Side-chain changes in a nanobody designed against a bacterial MazG-like protein

The target is a bacterial NTP pyrophosphohydrolase MazG-like domain-containing protein.

Target sequence: MNKKTVSINELIKVCYAIARSKGWWDRRRSDAELIALMHSELSEALEALREHKPKEELAEELADCCIRIFDYCGRKKIDLERAILKKIEKNKNRPYRHGNKKY

Starting nanobody, numbered sequentially along the chain: QVQLQESGGGLVQPGGSLRLSCAASGSIFALPRQGWYRQTPGNQRELVATIKSFGGTKYADSLKGRFTISRENAENTVYLQMNSLKPEDTAIYYCKYKTMSPGFGPQYYWGQGTQVTVSS

Predicted structure:
């Protein structure tokens, strides 16, 4: 049985649909507030590490951060998948250790 | 500066119910998490429940379905519905807010506490 891969674009659509269905977008929020809420999930992840929480709790907080980013991109019509693929190609062409510093 | 004020505490008979609320004054830039803690004499504050801005909730294992945390759409007010109250629920209940500052650093605020007493 072949497993189907899930694209970032598919995850974005799902995250945004769920957020809309739960009324998240019924209240206006500035882009700055939304970015701060993404940061807050990394703050939760850091707390989990400092408190020696199980890896499952760390994974949950990292997933929450991704979900906020995907929801935001779905709402704002940002083609994040394309942006990621472009950055990956750029990083493949980067010299080893940035040319041992550089340029 | 954010200031928090709990309300809804008091004396109640065993088996009864109370609804606590916590309101914030002052300007809040972002409010990712709100929670309730309680403290008995001689003990540290213990977690009762937390709620995140996307609605995810966590509860202390010992409270198993008797307590429900919720918030209003405005997200500056958090509630704790306490049902089937027992004498061991007697404590001072505190709300706690985690905010993000304009510089995106976390800030933590505690309320002053509200007494809940469960006694016949």
């Amino acid at each position: 049985m072949n497993k189907k891969t899930v694209s970032i674009n598919e995850l974005i659509k799902v995250c945004y649909a769920i957020a809309r269905s739960k009324g998240w977008w019924d209240r206006r929020r500035s882009d700055a507030e939304l970015i701060a809420l993404m940061h807050s999930e990394l703050s939760e992840a850091l707390e989990a590490l400092r408190e020696h929480k199980p890896k499952e709790e760390l994974a949950e907080e990292l997933a929450d951060c991704c979900i906020r980013i995907f929801d935001y991109c779905g709402r704002k019509k940002i083609d994040l998948e394309r942006a990621i693929l472009k950055k990956i190609e750029k990083n493949k062409n980067r010299p080893y250790r940035h040319g041992n510093k550089k340029y | 500066q954010v200031q928090l004020q709990e309300s809804g505490g008091g004396l109640v008979q065993p088996g009864g119910s109370l609804r606590l609320s916590c309101a914030a004054s002052g300007s809040i830039f972002a409010l990712p998490r709100q929670g309730w803690y309680r403290q008995t004499p001689g003990n540290q504050r213990e977690l009762v429940a937390t709620i995140k801005s996307f609605g995810g909730t966590k509860y202390a294992d010992s409270l198993k379905g008797r307590f429900t945390i919720s918030r209003e759409n405005a997200e500056n007010t958090v509630y704790l519905q306490m049902n089937s109250l027992k004498p061991e629920d007697t404590a001072i209940y505190y709300c706690k807010y985690k905010t993000m500052s304009p510089g995106f650093g976390p800030q933590y605020y505690w309320g002053q506490g509200t007494q809940v007493t469960v006694s016949s």

All structures described here are predictions, and every effect on binding is computed from them rather than measured.

Round 1. Lys98Gln, in the binder's CDR3, scores far below the starting design. Lys98 forms salt bridges with Glu44 and Glu47 and a hydrogen bond with Ser43, all on one target helix. With glutamine there is no reliable model of the complex, so its contacts cannot be described. Glutamine can donate hydrogen bonds but has no charge, which suggests that this acidic patch needs a positive partner. The starting sequence remains the working design.

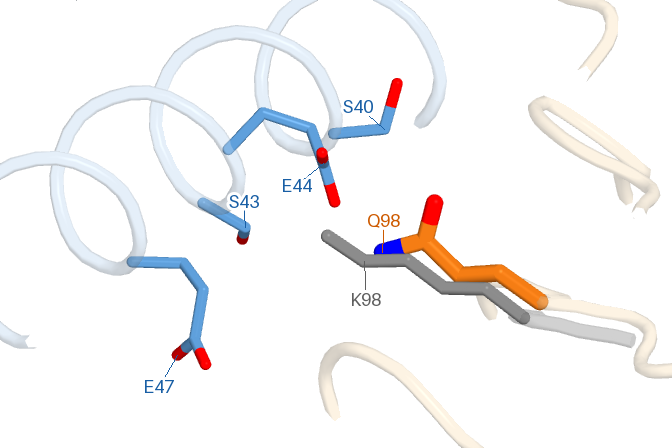
Lys98Gln beside Ser40, Ser43, Glu44 and Glu47, with the old side chain in gray, the new one in orange and target residues in blue. Here and below, any dashes link polar atoms that lie close in one sampled model; the text counts only contacts that most of the models share.

Round 2. Arg33His, in CDR1, is predicted to be deleterious. Arg33 lies against the target's Glu44 and pairs with both Glu44 and Glu47, the same carboxylates that Lys98 engages. Histidine, shorter and mostly uncharged at neutral pH, makes no consistent contact with the target. The binder's Ala30 newly touches target Leu37, but this apparently does not make up for the lost salt bridges. Arg33 is retained.

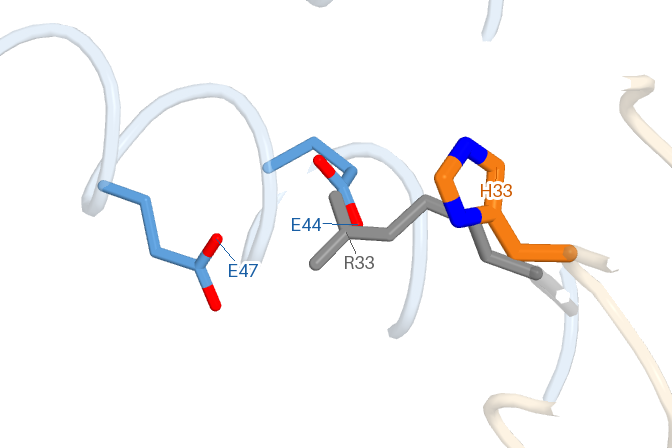
Arg33His with target residues Glu44 and Glu47.

Round 3. Gly105Gln, in CDR3, scores above the working design. Neither the glycine nor the glutamine is in steady contact with the target, although the neighboring Phe104 gains packing against target Ile35. The effect may be indirect, since replacing glycine restricts the backbone and could settle the loop in a more suitable conformation. Gln105 enters the working design.

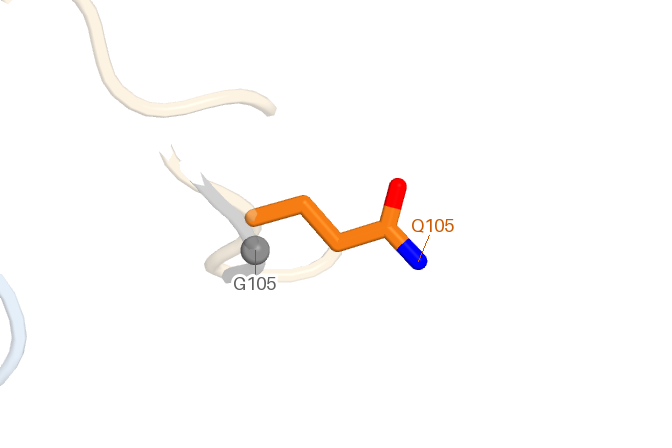
Gly105Gln, with no target residue near enough to be drawn.

Round 4. With Arg33Phe, the design scores far below the working design. The phenyl ring only grazes the target's Glu44, and the salt bridges to Glu44 and Glu47 are gone. Together with the histidine result, this suggests that the position depends on a long, positively charged side chain. Phenylalanine may cost more because it offers the carboxylates no polar group at all. The change is discarded.

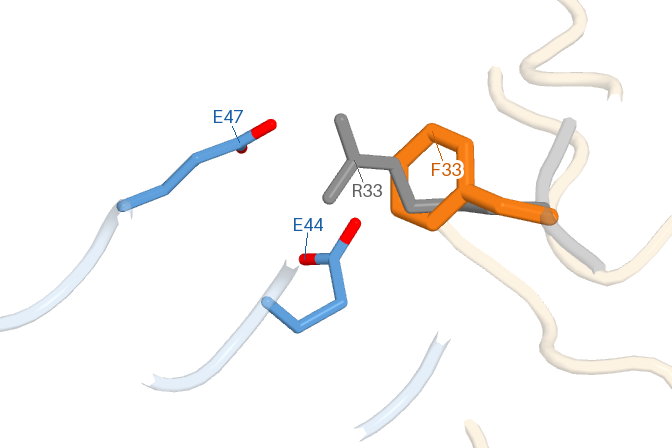
Arg33Phe with target residues Glu44 and Glu47.

Round 5. Ser53Pro, in CDR2, is predicted to be deleterious. Ser53 rests against Trp24, in a target loop, and hydrogen bonds to the target's Arg68. Proline loses that bond and keeps only a marginal contact with Trp24. It has neither a hydroxyl nor a backbone NH, and its ring constrains the chain, so the missing bond, an altered loop shape or both could be responsible. Serine stays.

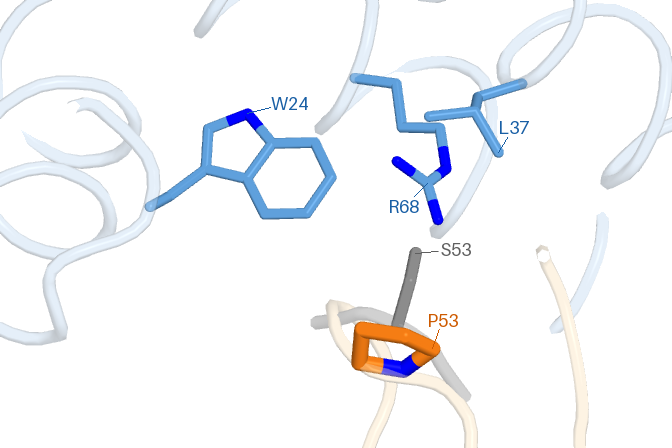
Ser53Pro with target residues Trp24, Leu37 and Arg68.

Round 6. The CDR2 change Phe54Arg is predicted to be beneficial. Phe54 packs against the target's Trp24, Ile67 and Arg68. Arginine preserves the packing with Trp24 and Arg68 and adds a salt bridge to Asp71, which a phenyl ring cannot form. There are apparent costs: the Ile67 contact disappears, the binder's Ser53 no longer rests on Trp24, and the new positive charge sits close to Arg68. The ion pair with Asp71 probably outweighs them, and Arg54 joins Gln105 in the working design.

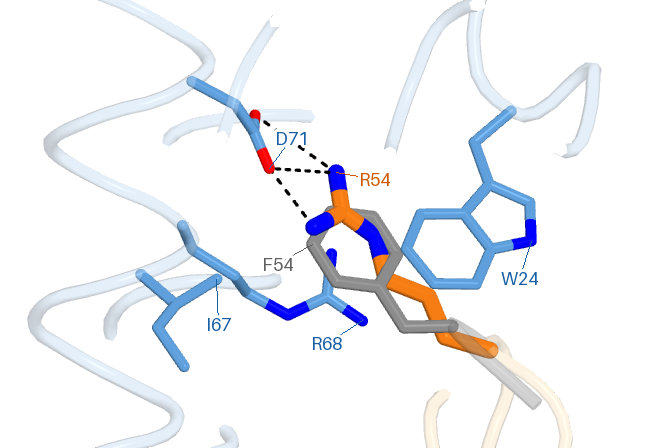
Phe54Arg with target residues Trp24, Ile67, Arg68 and Asp71.

Round 7. Ser101Thr, in CDR3, is predicted to be neutral. Neither residue makes a lasting contact with the target. Threonine keeps the hydroxyl and adds only a methyl group, so little effect is expected at a position that does not engage the target. The working design keeps Ser101.

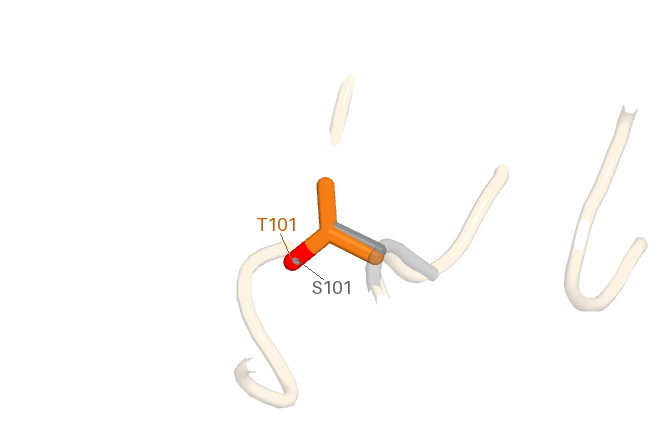
Ser101Thr, with no target residue within drawing range.

Round 8. Arg54Gly scores below the working design. Without a side chain, this CDR2 position loses the salt bridge to target Asp71, and its packing against Trp24 and Arg68 dwindles to a faint contact. The change also removes the like-charge pairing with Arg68, but any relief seems smaller than what the arginine contributes. Arg54 is kept.

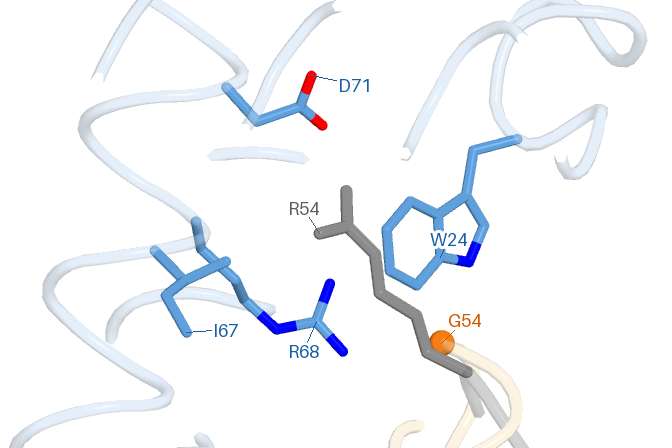
Arg54Gly with target residues Trp24, Ile67, Arg68 and Asp71.

Round 9. Phe104Tyr, in CDR3, scores about level with the working design. Both rings pack against the target's Ile35, Ala36 and His39, and the tyrosine also forms a hydrogen bond to the backbone of Ala32. The added bond brings no evident gain, perhaps because it only replaces bonds that the same groups would otherwise make with water. The change is not adopted.

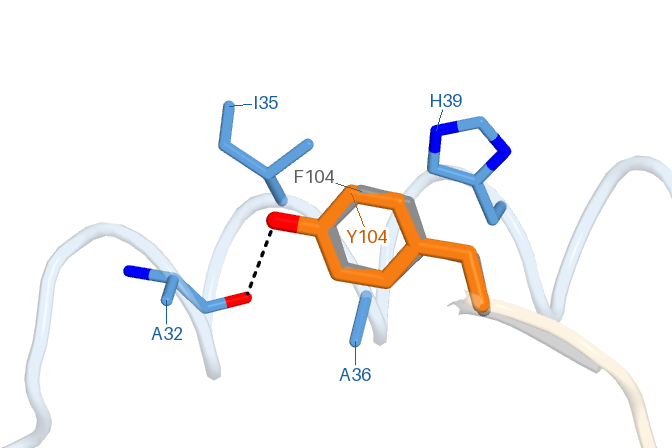
Phe104Tyr with target residues Ala32, Ile35, Ala36 and His39.

Round 10. For Phe104Ala, the predicted effect is beneficial. Alanine gives up the ring's packing against target Ile35 and Ala36 and touches only His39, so the contacts do not explain the gain. One possibility, consistent with the neutral tyrosine result, is that either large ring hinders the seating of CDR3 and a small residue lets it settle. The working design now carries Phe54Arg+Phe104Ala+Gly105Gln.

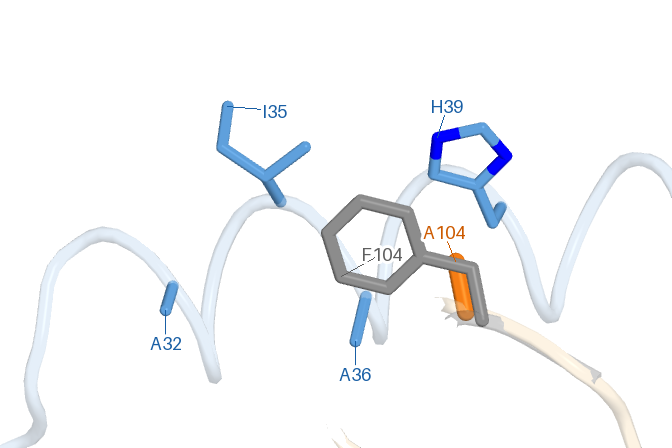
Phe104Ala with target residues Ala32, Ile35, Ala36 and His39.

Round 11. Arg54Trp is predicted to be deleterious. Despite its size, tryptophan packs only against the target's Arg68, losing both the Trp24 contact and the salt bridge to Asp71. A rigid, uncharged indole appears to suit this site less well than a flexible chain that can lie along Trp24 and Arg68 and still deliver a charge to Asp71. The arginine remains.

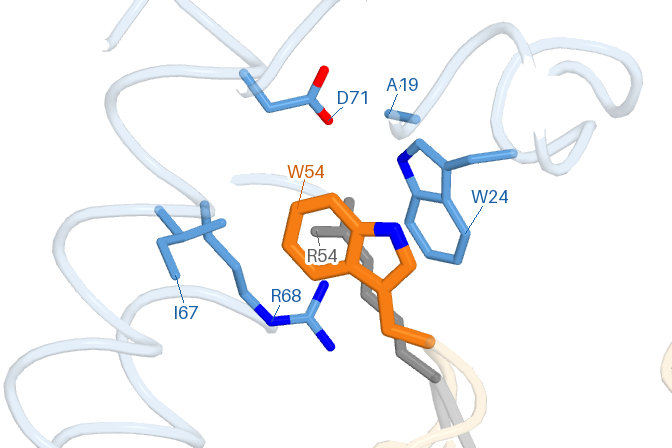
Arg54Trp with target residues Ala19, Trp24, Ile67, Arg68 and Asp71.

Round 12. Pro32Ser, in CDR1, is neutral in the prediction. Pro32 packs against the target's Leu37 and Ser40, whereas serine merely brushes these residues and Glu44. Since the looser contact carries no clear penalty, the proline's packing and rigidity seem to contribute little. With nothing gained, Pro32 stays in the working design.

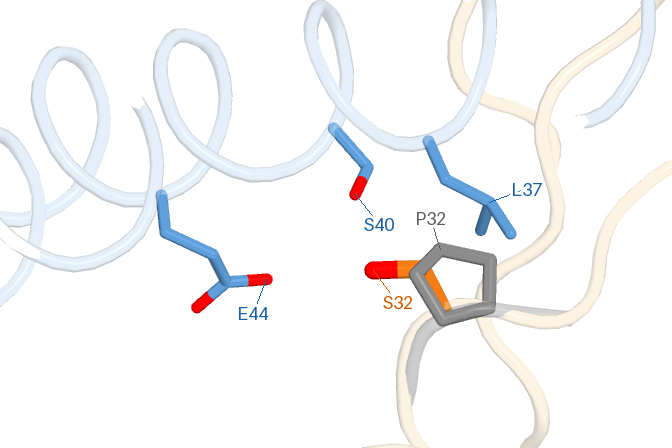
Pro32Ser with target residues Leu37, Ser40 and Glu44.

Round 13. The Arg54Tyr variant scores below the working design. Tyrosine fills the site well, packing against target Trp24, Ile67, Arg68 and Asp71, and it hydrogen bonds to Asp71. Even so, broader packing and a neutral hydrogen bond do not match the arginine. Phenylalanine, glycine, tryptophan and tyrosine differ widely in size but all lack a charge, which points to the salt bridge with Asp71 as the likely advantage. Arg54 is retained.

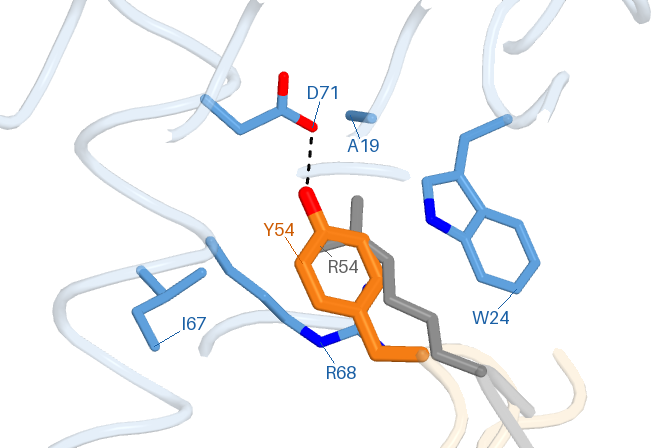
Arg54Tyr with target residues Ala19, Trp24, Ile67, Arg68 and Asp71.

Round 14. Phe29Tyr, in CDR1, is predicted to be deleterious. Phe29 lies on a target helix, against Ala32, Glu33 and Ala36. Tyrosine gains a hydrogen bond to the backbone of Glu33 but loses contact with Ala36. Accommodating the hydroxyl may shift the ring off the small nonpolar surface that the alanines provide, and the new bond does not appear to compensate. Phenylalanine is kept.

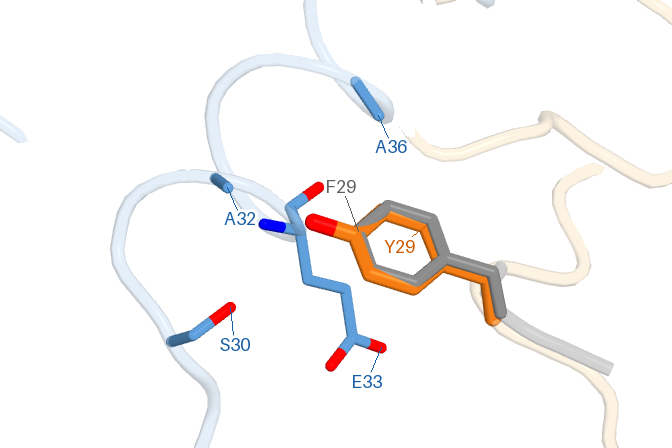
Phe29Tyr with target residues Ser30, Ala32, Glu33 and Ala36.

Round 15. Lys98Glu scores below the working design. Reversing the charge removes the CDR3 lysine's bonds to target Ser43, Glu44 and Glu47 and places a carboxylate near Glu47. The binder's Tyr108 also loses its hydrogen bond to Glu47. Meanwhile Lys52, in CDR2, gains packing and a salt bridge with Glu44. This partial substitution may explain why the penalty is milder than for glutamine, although that change was made in a different background. Lys98 stays.

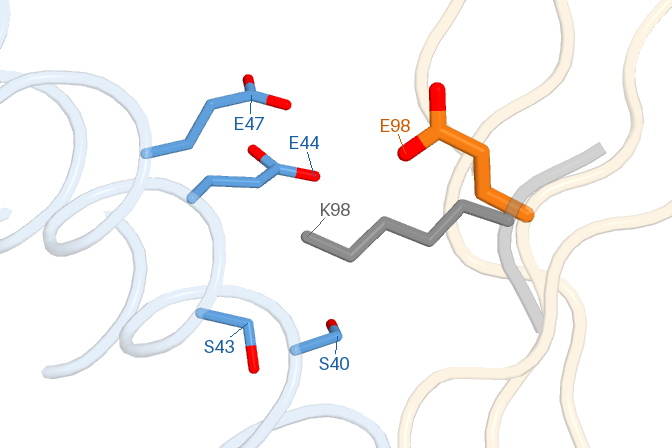
Lys98Glu with target residues Ser40, Ser43, Glu44 and Glu47.

Round 16. Lys98Leu is predicted to be strongly deleterious. Leucine makes only slight contact with the target's Glu44 and cannot replace the salt bridges or the hydrogen bond to Ser43. The bond between binder Tyr108 and target Glu47 is again lost. Neutral polar, acidic and hydrophobic replacements all score below lysine, so the loss of the positive charge is the likeliest common cause. The working design is unchanged.

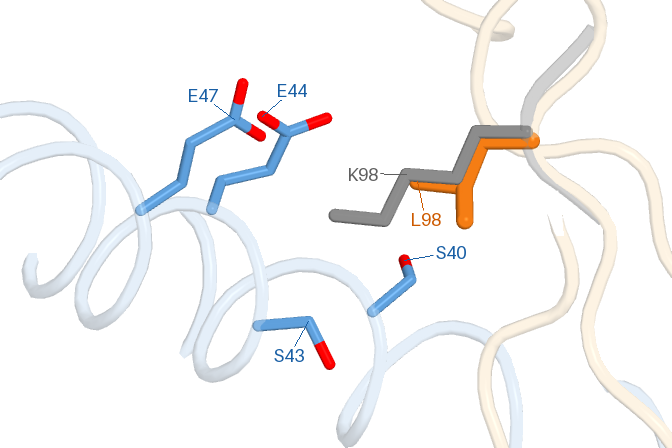
Lys98Leu with target residues Ser40, Ser43, Glu44 and Glu47.

The best design is the one reached in round 10, Phe54Arg+Phe104Ala+Gly105Gln. It scores far above the starting nanobody, and its interface is predicted with confidence.

Final sequence: QVQLQESGGGLVQPGGSLRLSCAASGSIFALPRQGWYRQTPGNQRELVATIKSRGGTKYADSLKGRFTISRENAENTVYLQMNSLKPEDTAIYYCKYKTMSPGAQPQYYWGQGTQVTVSS

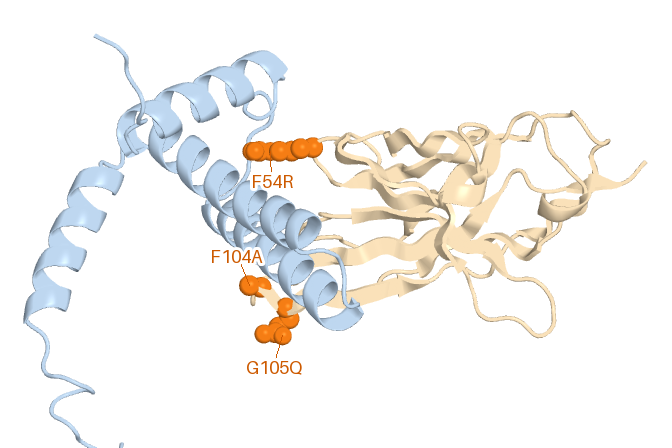
The final complex, with the target in pale blue, the binder in pale orange and the side chains that differ from the start as orange spheres.

Against this largely helical, acidic surface, the predictions favor long, positively charged side chains placed to reach specific carboxylates. The binder's Arg33 and Lys98 pair with target Glu44 and Glu47, supported by a hydrogen bond from Tyr108 to Glu47, and every replacement tried for either basic residue is predicted to be deleterious. At position 54, arginine is preferred to glycine and the aromatic residues, probably because it reaches Asp71 while packing against Trp24 and Arg68. Binder Lys52 pairs with target Glu41, Glu61 and Asp64, and Lys58 with Glu57 and Glu61, although neither lysine is tested by a change.

Around these charges, the predictions favor phenylalanine over tyrosine at binder position 29, on the target's Ala32 and Ala36, and serine over proline at 53, where it bonds to Arg68. In CDR3, where the untested Met100 packs against target Ala36, His39 and Ser40, they favor a small residue at 104 and glutamine over glycine at 105, possibly for reasons of loop shape. Positions 32 and 101 tolerate the modest changes tried. The models argue against removing or reversing the positive charge at 33, 54 or 98, and against assuming that a larger ring or an extra hydrogen bond will improve the interface.